# Mutations in a minibinder against a serine acetyltransferase

The target is a serine acetyltransferase from Desulfobacteraceae: MIDLDTIREDVRRMHGQATAPGRRQLWFQVFRLAWKEPLFFRILVLRHYQWSNRKGLRNLPLMWIANFRLKAYVEINTLAIGPGLRIYHGDGIVIASGAVIGRGMTLEHQVTIGNRIGHEGELGCPTIGDDVFIGVGAKVLGAIRIGNNVRIGANAVVLHDVPDNATVVGVPGKVVRIAGMCPEEADAETD

The starting design is a 64-residue helical minibinder: SAEKILKKFDSLPPKHQPYFTKPYMLKALANQLTDEERKEFLKEMLKRMKDNPEAQKNIKKVLQ

Structure prediction before any mutation:
Amino acid sequence: MIDLDTIREDVRRMHGQATAPGRRQLWFQVFRLAWKEPLFFRILVLRHYQWSNRKGLRNLPLMWIANFRLKAYVEINTLAIGPGLRIYHGDGIVIASGAVIGRGMTLEHQVTIGNRIGHEGELGCPTIGDDVFIGVGAKVLGAIRIGNNVRIGANAVVLHDVPDNATVVGVPGKVVRIAGMCPEEADAETD
Amino acid sequence: SAEKILKKFDSLPPKHQPYFTKPYMLKALANQLTDEERKEFLKEMLKRMKDNPEAQKNIKKVLQ
């Protein structure tokens, strides 16, 4: 069975929806939401694959077809994604197989999370914490650590570790703010 | 597999290793593992984090 705590968090992240209290009503809510929202359906396919992989079971044929058809639109090649994934727009998203992502990630479109030259294979992919926002067109590349509560600006190219609570912008990505720190402390943390 | 995840963990600088022991990071990593592989992962992570009580609490909570 798909982890109910995970699916409840996914539902909650979709337009701030309250989750139904009963299991039966929750699954009606889940299927209705997947019908209305193609990007939530993409997340449901991911959660099915996590469950089937955990149990060593074959994927349902329709979920195989859906996963295959959705790759051209939203390519997710890792199962290491925590609860509460929110995708605002779907086109041009690539998440590489070695990526590890905590809870509460928000993605916009045209985002790449993957290797870089010199950081090949699954070990060469980012590890991303909880409650991270990745703006449109951003690239998060290499064997780097992105902290919790990080905001990555549109079109940023992030090639270095990012501390918790930071905001990163530009090419190459640079930390421009860390919440709860003065500018002097922020500079020392990022150097 | 558990071996791959442990290899990645071991390759991290010591200052980054505790990040893998946060509850939702463990949950994310465990999503890649079967129920049998989780047993090995639990055992190996408890060994690696023997001197970190908070990490041990999280590992037991998420992986048991």
């Amino acid at each position: 069975m798909i982890d109910l705590d995970t699916i409840r968090e996914d539902v909650r992240r979709m337009h701030g929806q309250a989750t139904a209290p009963g299991r039966r009503q929750l699954w009606f809510q889940v299927f209705r939401l997947a019908w209305k929202e193609p990007l939530f359906f993409r997340i449901l396919v991911l959660r099915h694959y996590q469950w089937s992989n955990r149990k060593g079971l074959r994927n349902l044929p329709l979920m195989w077809i859906a996963n295959f058809r959705l790759k051209a639109y939203v390519e997710i090649n890792t199962l290491a994604i925590g609860p509460g994934l929110r995708i605002y727009h779907g086109d041009g998203i690539v998440i590489a197989s070695g990526a590890v992502i905590g809870r509460g990630m928000t993605l916009e479109h045209q985002v790449t999370i993957g290797n870089r030259i010199g950081h090949e294979g699954e070990l060469g992919c980012p590890t991303i914490g909880d409650d991270v926002f990745i703006g449109v067109g951003a690239k998060v590349l290499g064997a780097i650590r992105i902290g919790n509560n990080v905001r990555i600006g549109a079109n940023a190219v992030v090639l270095h570790d990012v501390p918790d609570n930071a905001t990163v912008v530009g090419v190459p990505g640079k930390v421009v703010r860390i919440a709860g720190m003065c500018p002097e402390e922020a500079d020392a943390e990022t150097d | 597999s558990a071996e791959k995840i442990l290899k990645k963990f071991d390759s991290l600088p010591p200052k980054h290793q505790p990040y893998f022991t946060k509850p939702y990071m463990l949950k994310a990593l465990a999503n890649q593992l079967t129920d049998e592989e989780r047993k090995e992962f639990l055992k190996e992570m408890l060994k690696r984090m023997k001197d970190n009580p908070e990490a041990q609490k999280n590992i037991k909570k998420v992986l048991q």

The site consists largely of target loops. The binder's first helix meets target Glu122 and Leu123, and its second reaches Thr127, Arg145 and Asp161. Its third lies along target Leu79 to Pro83 and Val100, and its fourth faces Arg54 and Lys55. All structures and binding outcomes here are computational predictions and were not measured.

## 1. Y24N

Y24N makes the modelled interaction much stronger and is carried forward. In the binder's third helix, Tyr24 packs against target Pro83, Arg103 and Asp130. Asn24 gives up the proline contact but hydrogen-bonds to Asp130, suggesting that a compact polar group suits this charged patch.

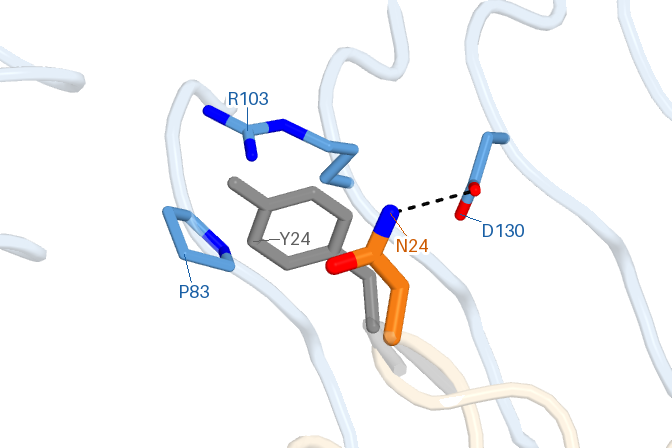
Y24N beside target Pro83, Arg103 and Asp130, with the old side chain gray, the new one orange and target residues blue. Only one of the repeated predictions is pictured each time, with dashes for its possible hydrogen bonds; the text counts only contacts that most of the models share.

## 2. S11Q, Q32S and L33D

Together, S11Q, Q32S and L33D are strongly disfavored by the calculation, and no reliable binding mode emerges. Binder Ser11 and Leu33 only graze the target, whereas Gln32 packs against target Leu79 and Ala80. Shortening it may matter, but its effect is not isolated.

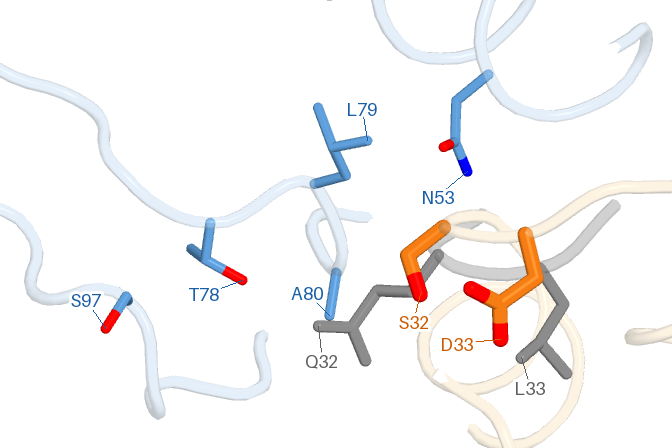
Q32S and L33D overlaid on the earlier design's pose, near target Asn53, Leu79 and Ala80.

## 3. L33F

Predicted affinity is much lower with L33F. Either side chain in this binder loop merely brushes target Asn53 and Arg54. Binder Asn31 gains contact with target Leu79 and binder Arg38 stops packing on target Arg54, but these shifts hardly explain so large a loss.

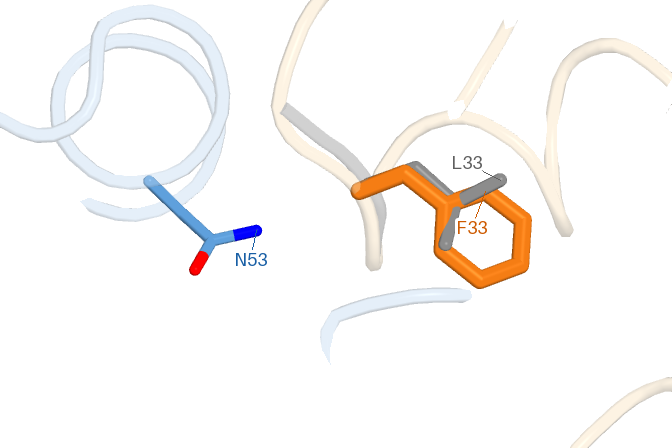
L33F near target Asn53.

## 4. N31L

N31L is predicted to impair binding. Leucine preserves the packing against target Gln50 but cannot make the asparagine's hydrogen bond to the backbone of target Ile81, a likely cause of the decline. Binder Ala28 also loses contact with target Ala80.

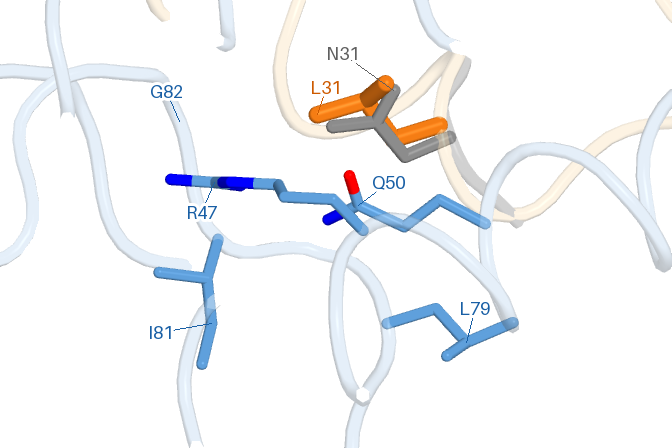
N31L near target Gln50, Leu79 and Ile81.

## 5. K4V, N31R and R38Q

The combination of K4V, N31R and R38Q is predicted to be highly deleterious. The variant cannot be placed with confidence. It removes binder Lys4, which pairs with target Glu122, along with the hydrogen-bonding Asn31; any relief of repulsion between binder Arg38 and target Arg54 appears insufficient.

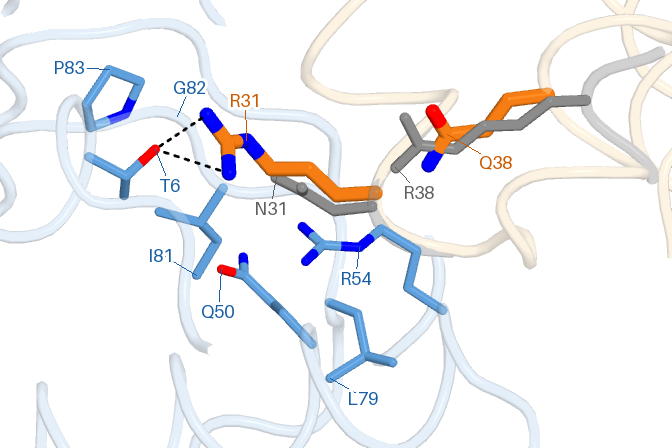
N31R and R38Q near target Gln50, Arg54 and Ile81.

## 6. A28Q

With A28Q, the modelled interaction gets much weaker. In the third helix, glutamine keeps the alanine's contact with target Ala80 and adds a hydrogen bond to the target Gly82 backbone. However, binder Asn24 loses its packing and binder Asn31 its bond to target Ile81, as though the longer side chain displaces its neighbors.

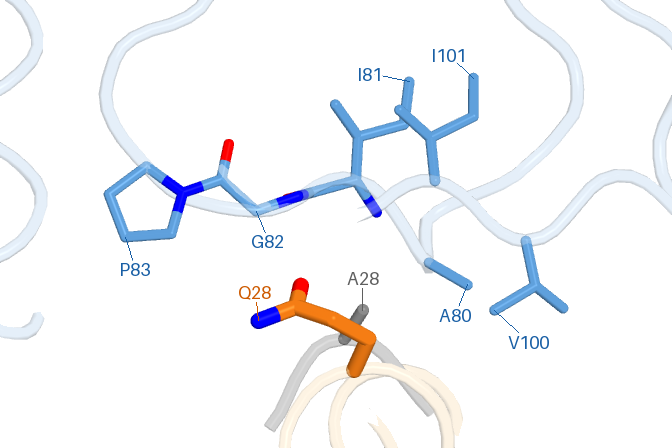
A28Q against target Ala80, Ile81 and Gly82.

## 7. K4M, N24I and R38K

K4M, N24I and R38K are jointly predicted to impair binding severely, leaving the binder's position uncertain. Methionine cannot form the salt bridge to target Glu122, nor isoleucine the hydrogen bond to target Asp130. Either loss could contribute, while binder position 38 stays positively charged.

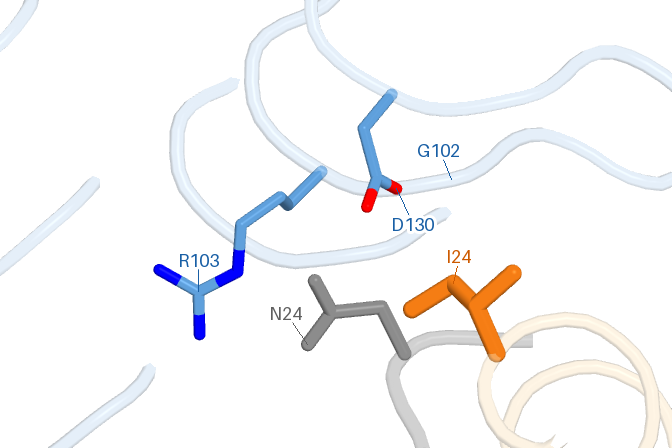
N24I beside target Gly102, Arg103 and Asp130.

## 8. A28E

The calculation strongly disfavors A28E and finds no dependable pose. Replacing the methyl group that rests on target Ala80 probably forces both bulk and an unpaired charge against that loop.

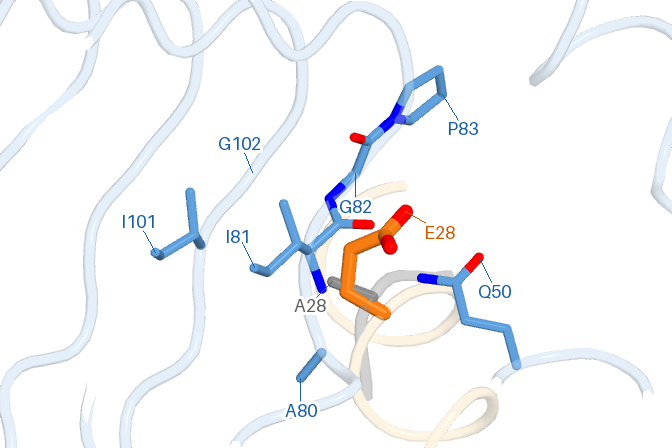
A28E near target Ala80, Ile81 and Gly82.

## 9. K22R, A28V and N58R

Predicted affinity falls sharply with K22R, A28V and N58R. Neither new arginine engages the target appreciably. Binder Val28 adds contact with target Ile81, but binder Asn24 loses its bond to target Asp130 and binder Met25 leaves target Val100. Crowding at position 28 is plausible, though not isolated here.

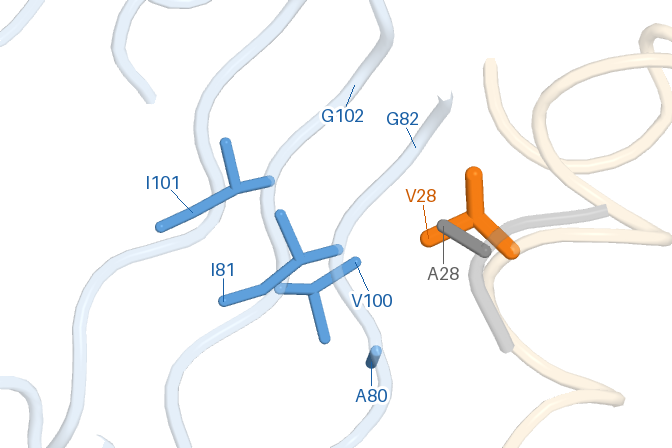
A28V near target Ala80, Ile81 and Val100.

## 10. K8R

K8R is predicted to be neutral and is not adopted. Like lysine, arginine in the first helix bonds to the backbone of target Gly98 and Cys125 and packs on Leu123. Its extra hydrogen bond to target Thr127 brings no evident advantage.

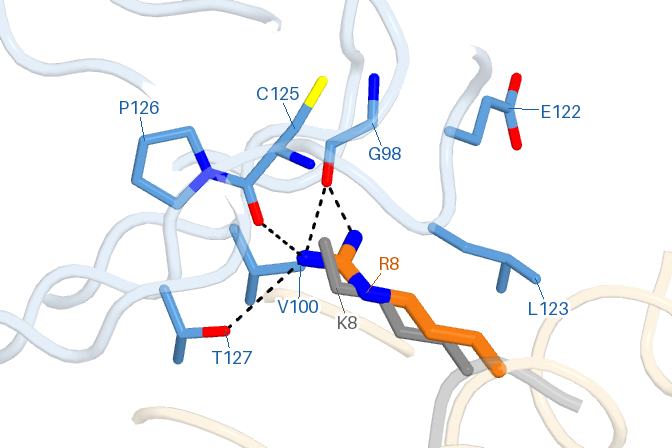
K8R among target Gly98, Leu123, Cys125 and Thr127.

## 11. Q32Y

Q32Y greatly weakens the modelled interaction. Tyrosine retains the glutamine's contacts and adds hydrogen bonds to target Thr78 and the backbone of Leu79 and Ser97. Binder Arg38 loses its packing on target Arg54, but the largely enriched contacts do not account for the result.

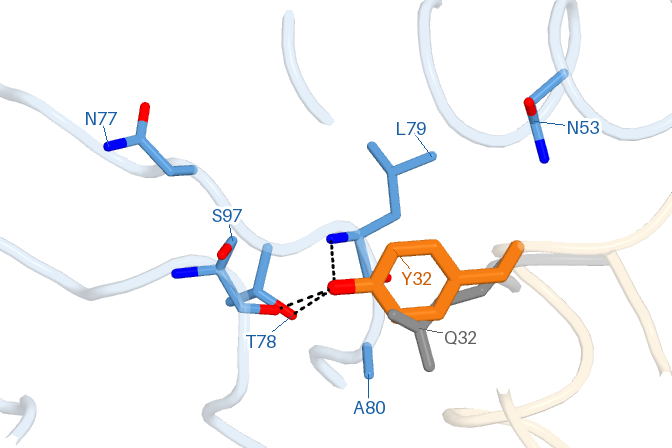
Q32Y near target Thr78, Leu79, Ala80 and Ser97.

## 12. F20W

F20W is predicted to be beneficial and joins Y24N in the best design so far. In the second helix, Phe20 packs on target Thr127. Trp20 also reaches target Val100 and hydrogen-bonds to Thr127, so its larger, polar ring plausibly fits better. Binder Tyr19 gains contacts with target Gly129 and Asn148 as well.

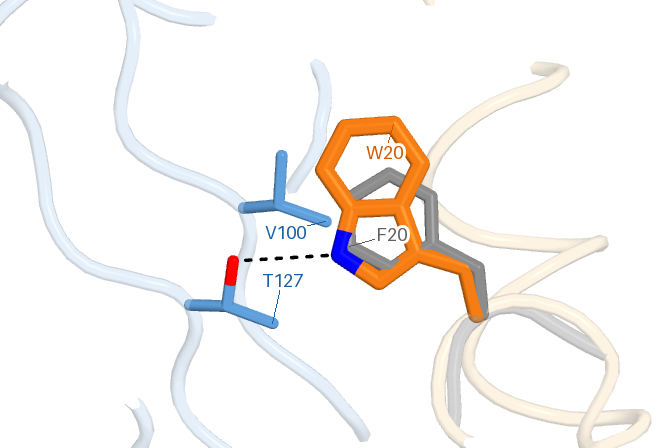
F20W beside target Val100 and Thr127.

## 13. K8I, M25Q and R38D

Combining K8I, M25Q and R38D gives much lower predicted affinity. Binder Asp38 turns a like-charge pairing with target Arg54 into a salt bridge, and Gln25 trades packing on target Val100 for a bond to the Ile128 backbone. Binder Ile8 loses the lysine's bonds to the target Glu122 and Cys125 backbone. The losses may outweigh the gains, but no single mutation can be blamed.

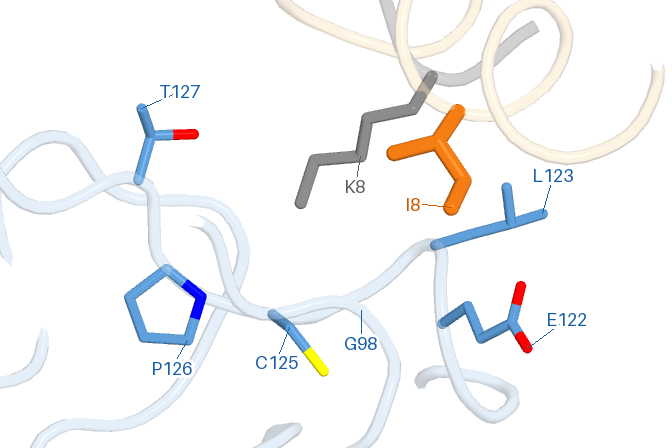
K8I near target Glu122, Leu123 and Cys125.

## 14. A28Y

A28Y is disfavored by the calculation. The ring extends beyond target Ala80 to Gly82, Pro83 and Gly102, while binder Lys8 and Tyr19 rearrange their contacts, losing packing on target Leu123 and Thr127, respectively. Added bulk again seems to shift the binder, although the ring's own packing may partly compensate.

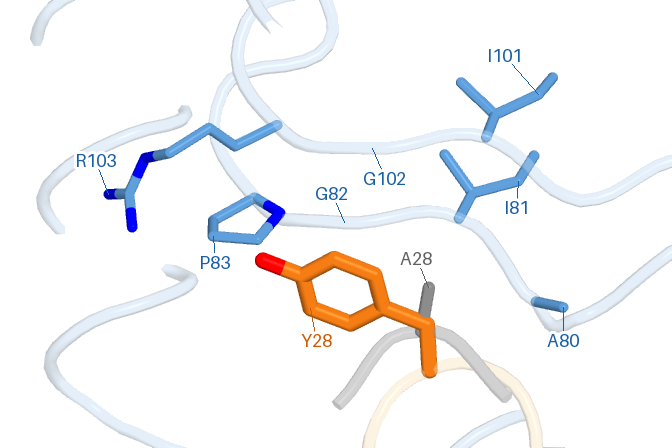
A28Y over target Ala80, Gly82, Pro83 and Gly102.

## 15. K8R, Y19M and M25I

K8R, Y19M and M25I together are predicted to improve binding, and all are carried forward. Binder Arg8 bonds to the backbone of target Gly98, Glu122 and Cys125. Binder Met19 gives up the tyrosine's hydrogen bonds but packs on target Thr127, Ile128 and Arg145, while Ile25 only lightly touches target Val100 and its surroundings. Binder Lys15 and His16 gain contacts with target Asp161, suggesting a better-seated second helix. K8R alone was neutral in step 10, but credit cannot be assigned within this group.

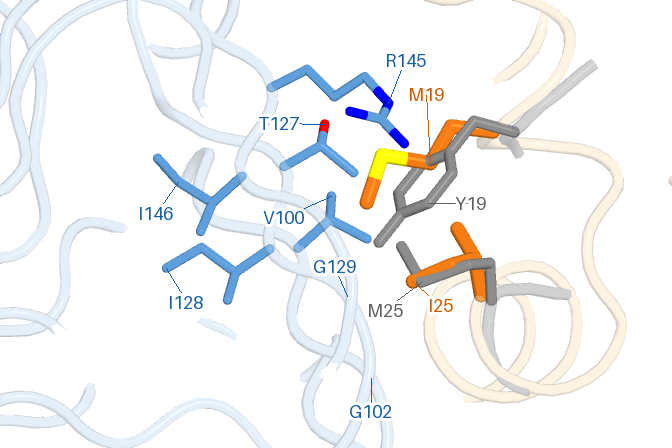
Y19M and M25I near target Val100, Thr127, Ile128 and Arg145.

## 16. K4S, H16K and D35L

The modelled interaction gets weaker with K4S, H16K and D35L. Binder Ser4 loses the salt bridge to target Glu122, and Leu35 loses those to target Arg54 and Lys55. Binder Lys16 pairs with target Asp161, but binder Lys15 no longer does, and the histidine's packing disappears. The net loss of charge pairing is a likely explanation.

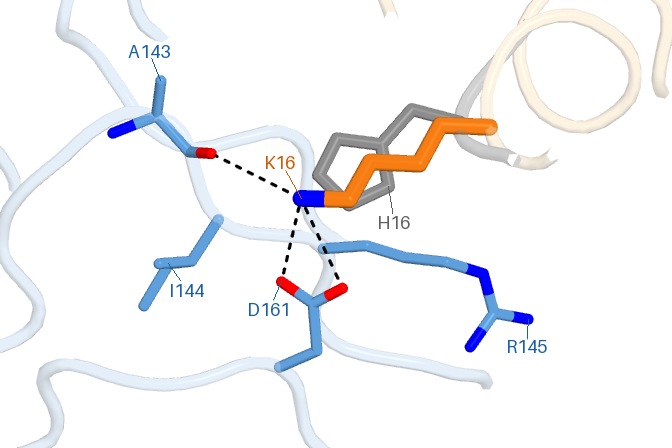
H16K near target Ala143, Arg145 and Asp161.

## The resulting design

The best design overall comes from step 15 and carries K8R, Y19M, F20W, Y24N and M25I: SAEKILKRFDSLPPKHQPMWTKPNILKALANQLTDEERKEFLKEMLKRMKDNPEAQKNIKKVLQ

Its predicted affinity is far higher than that of the starting design, and its interface is modelled with confidence.

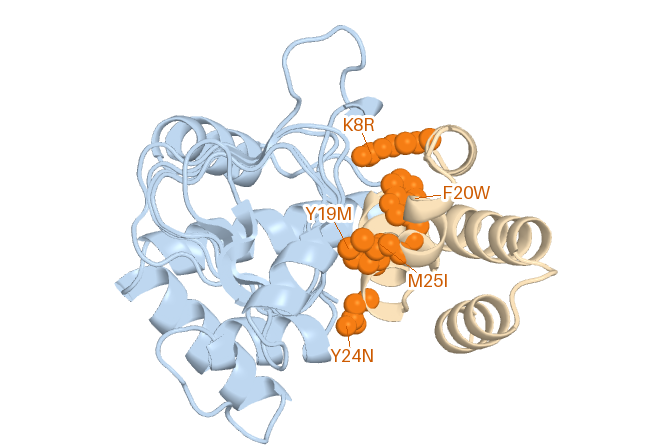
The final complex, with the target pale blue, the binder pale orange and side chains that differ from the start as orange spheres.

## What the predictions favor

Single mutations give the clearest guidance. Along the binder's third helix, the predictions favor Asn24 bonding to target Asp130, a small Ala28 against target Ala80, Asn31 bonding to the target Ile81 backbone, and Gln32 over tyrosine beside target Leu79. In the second helix, they favor Trp20 against target Thr127.

Binder position 8 accepts lysine or arginine as a hydrogen-bond donor to the target backbone. Support is less direct for nonpolar Met19 and Ile25 and for the flanking polar contacts: binder Lys4 with target Glu122, binder Lys15 and His16 with target Asp161, and binder Asp35 with target Arg54 and Lys55.

The calculations argue against enlarging binder position 28, placing aromatic rings at 32 or 33, and replacing hydrogen-bonding or charge-paired residues with aliphatic ones. On this target, extra contacts alone do not reliably raise predicted affinity.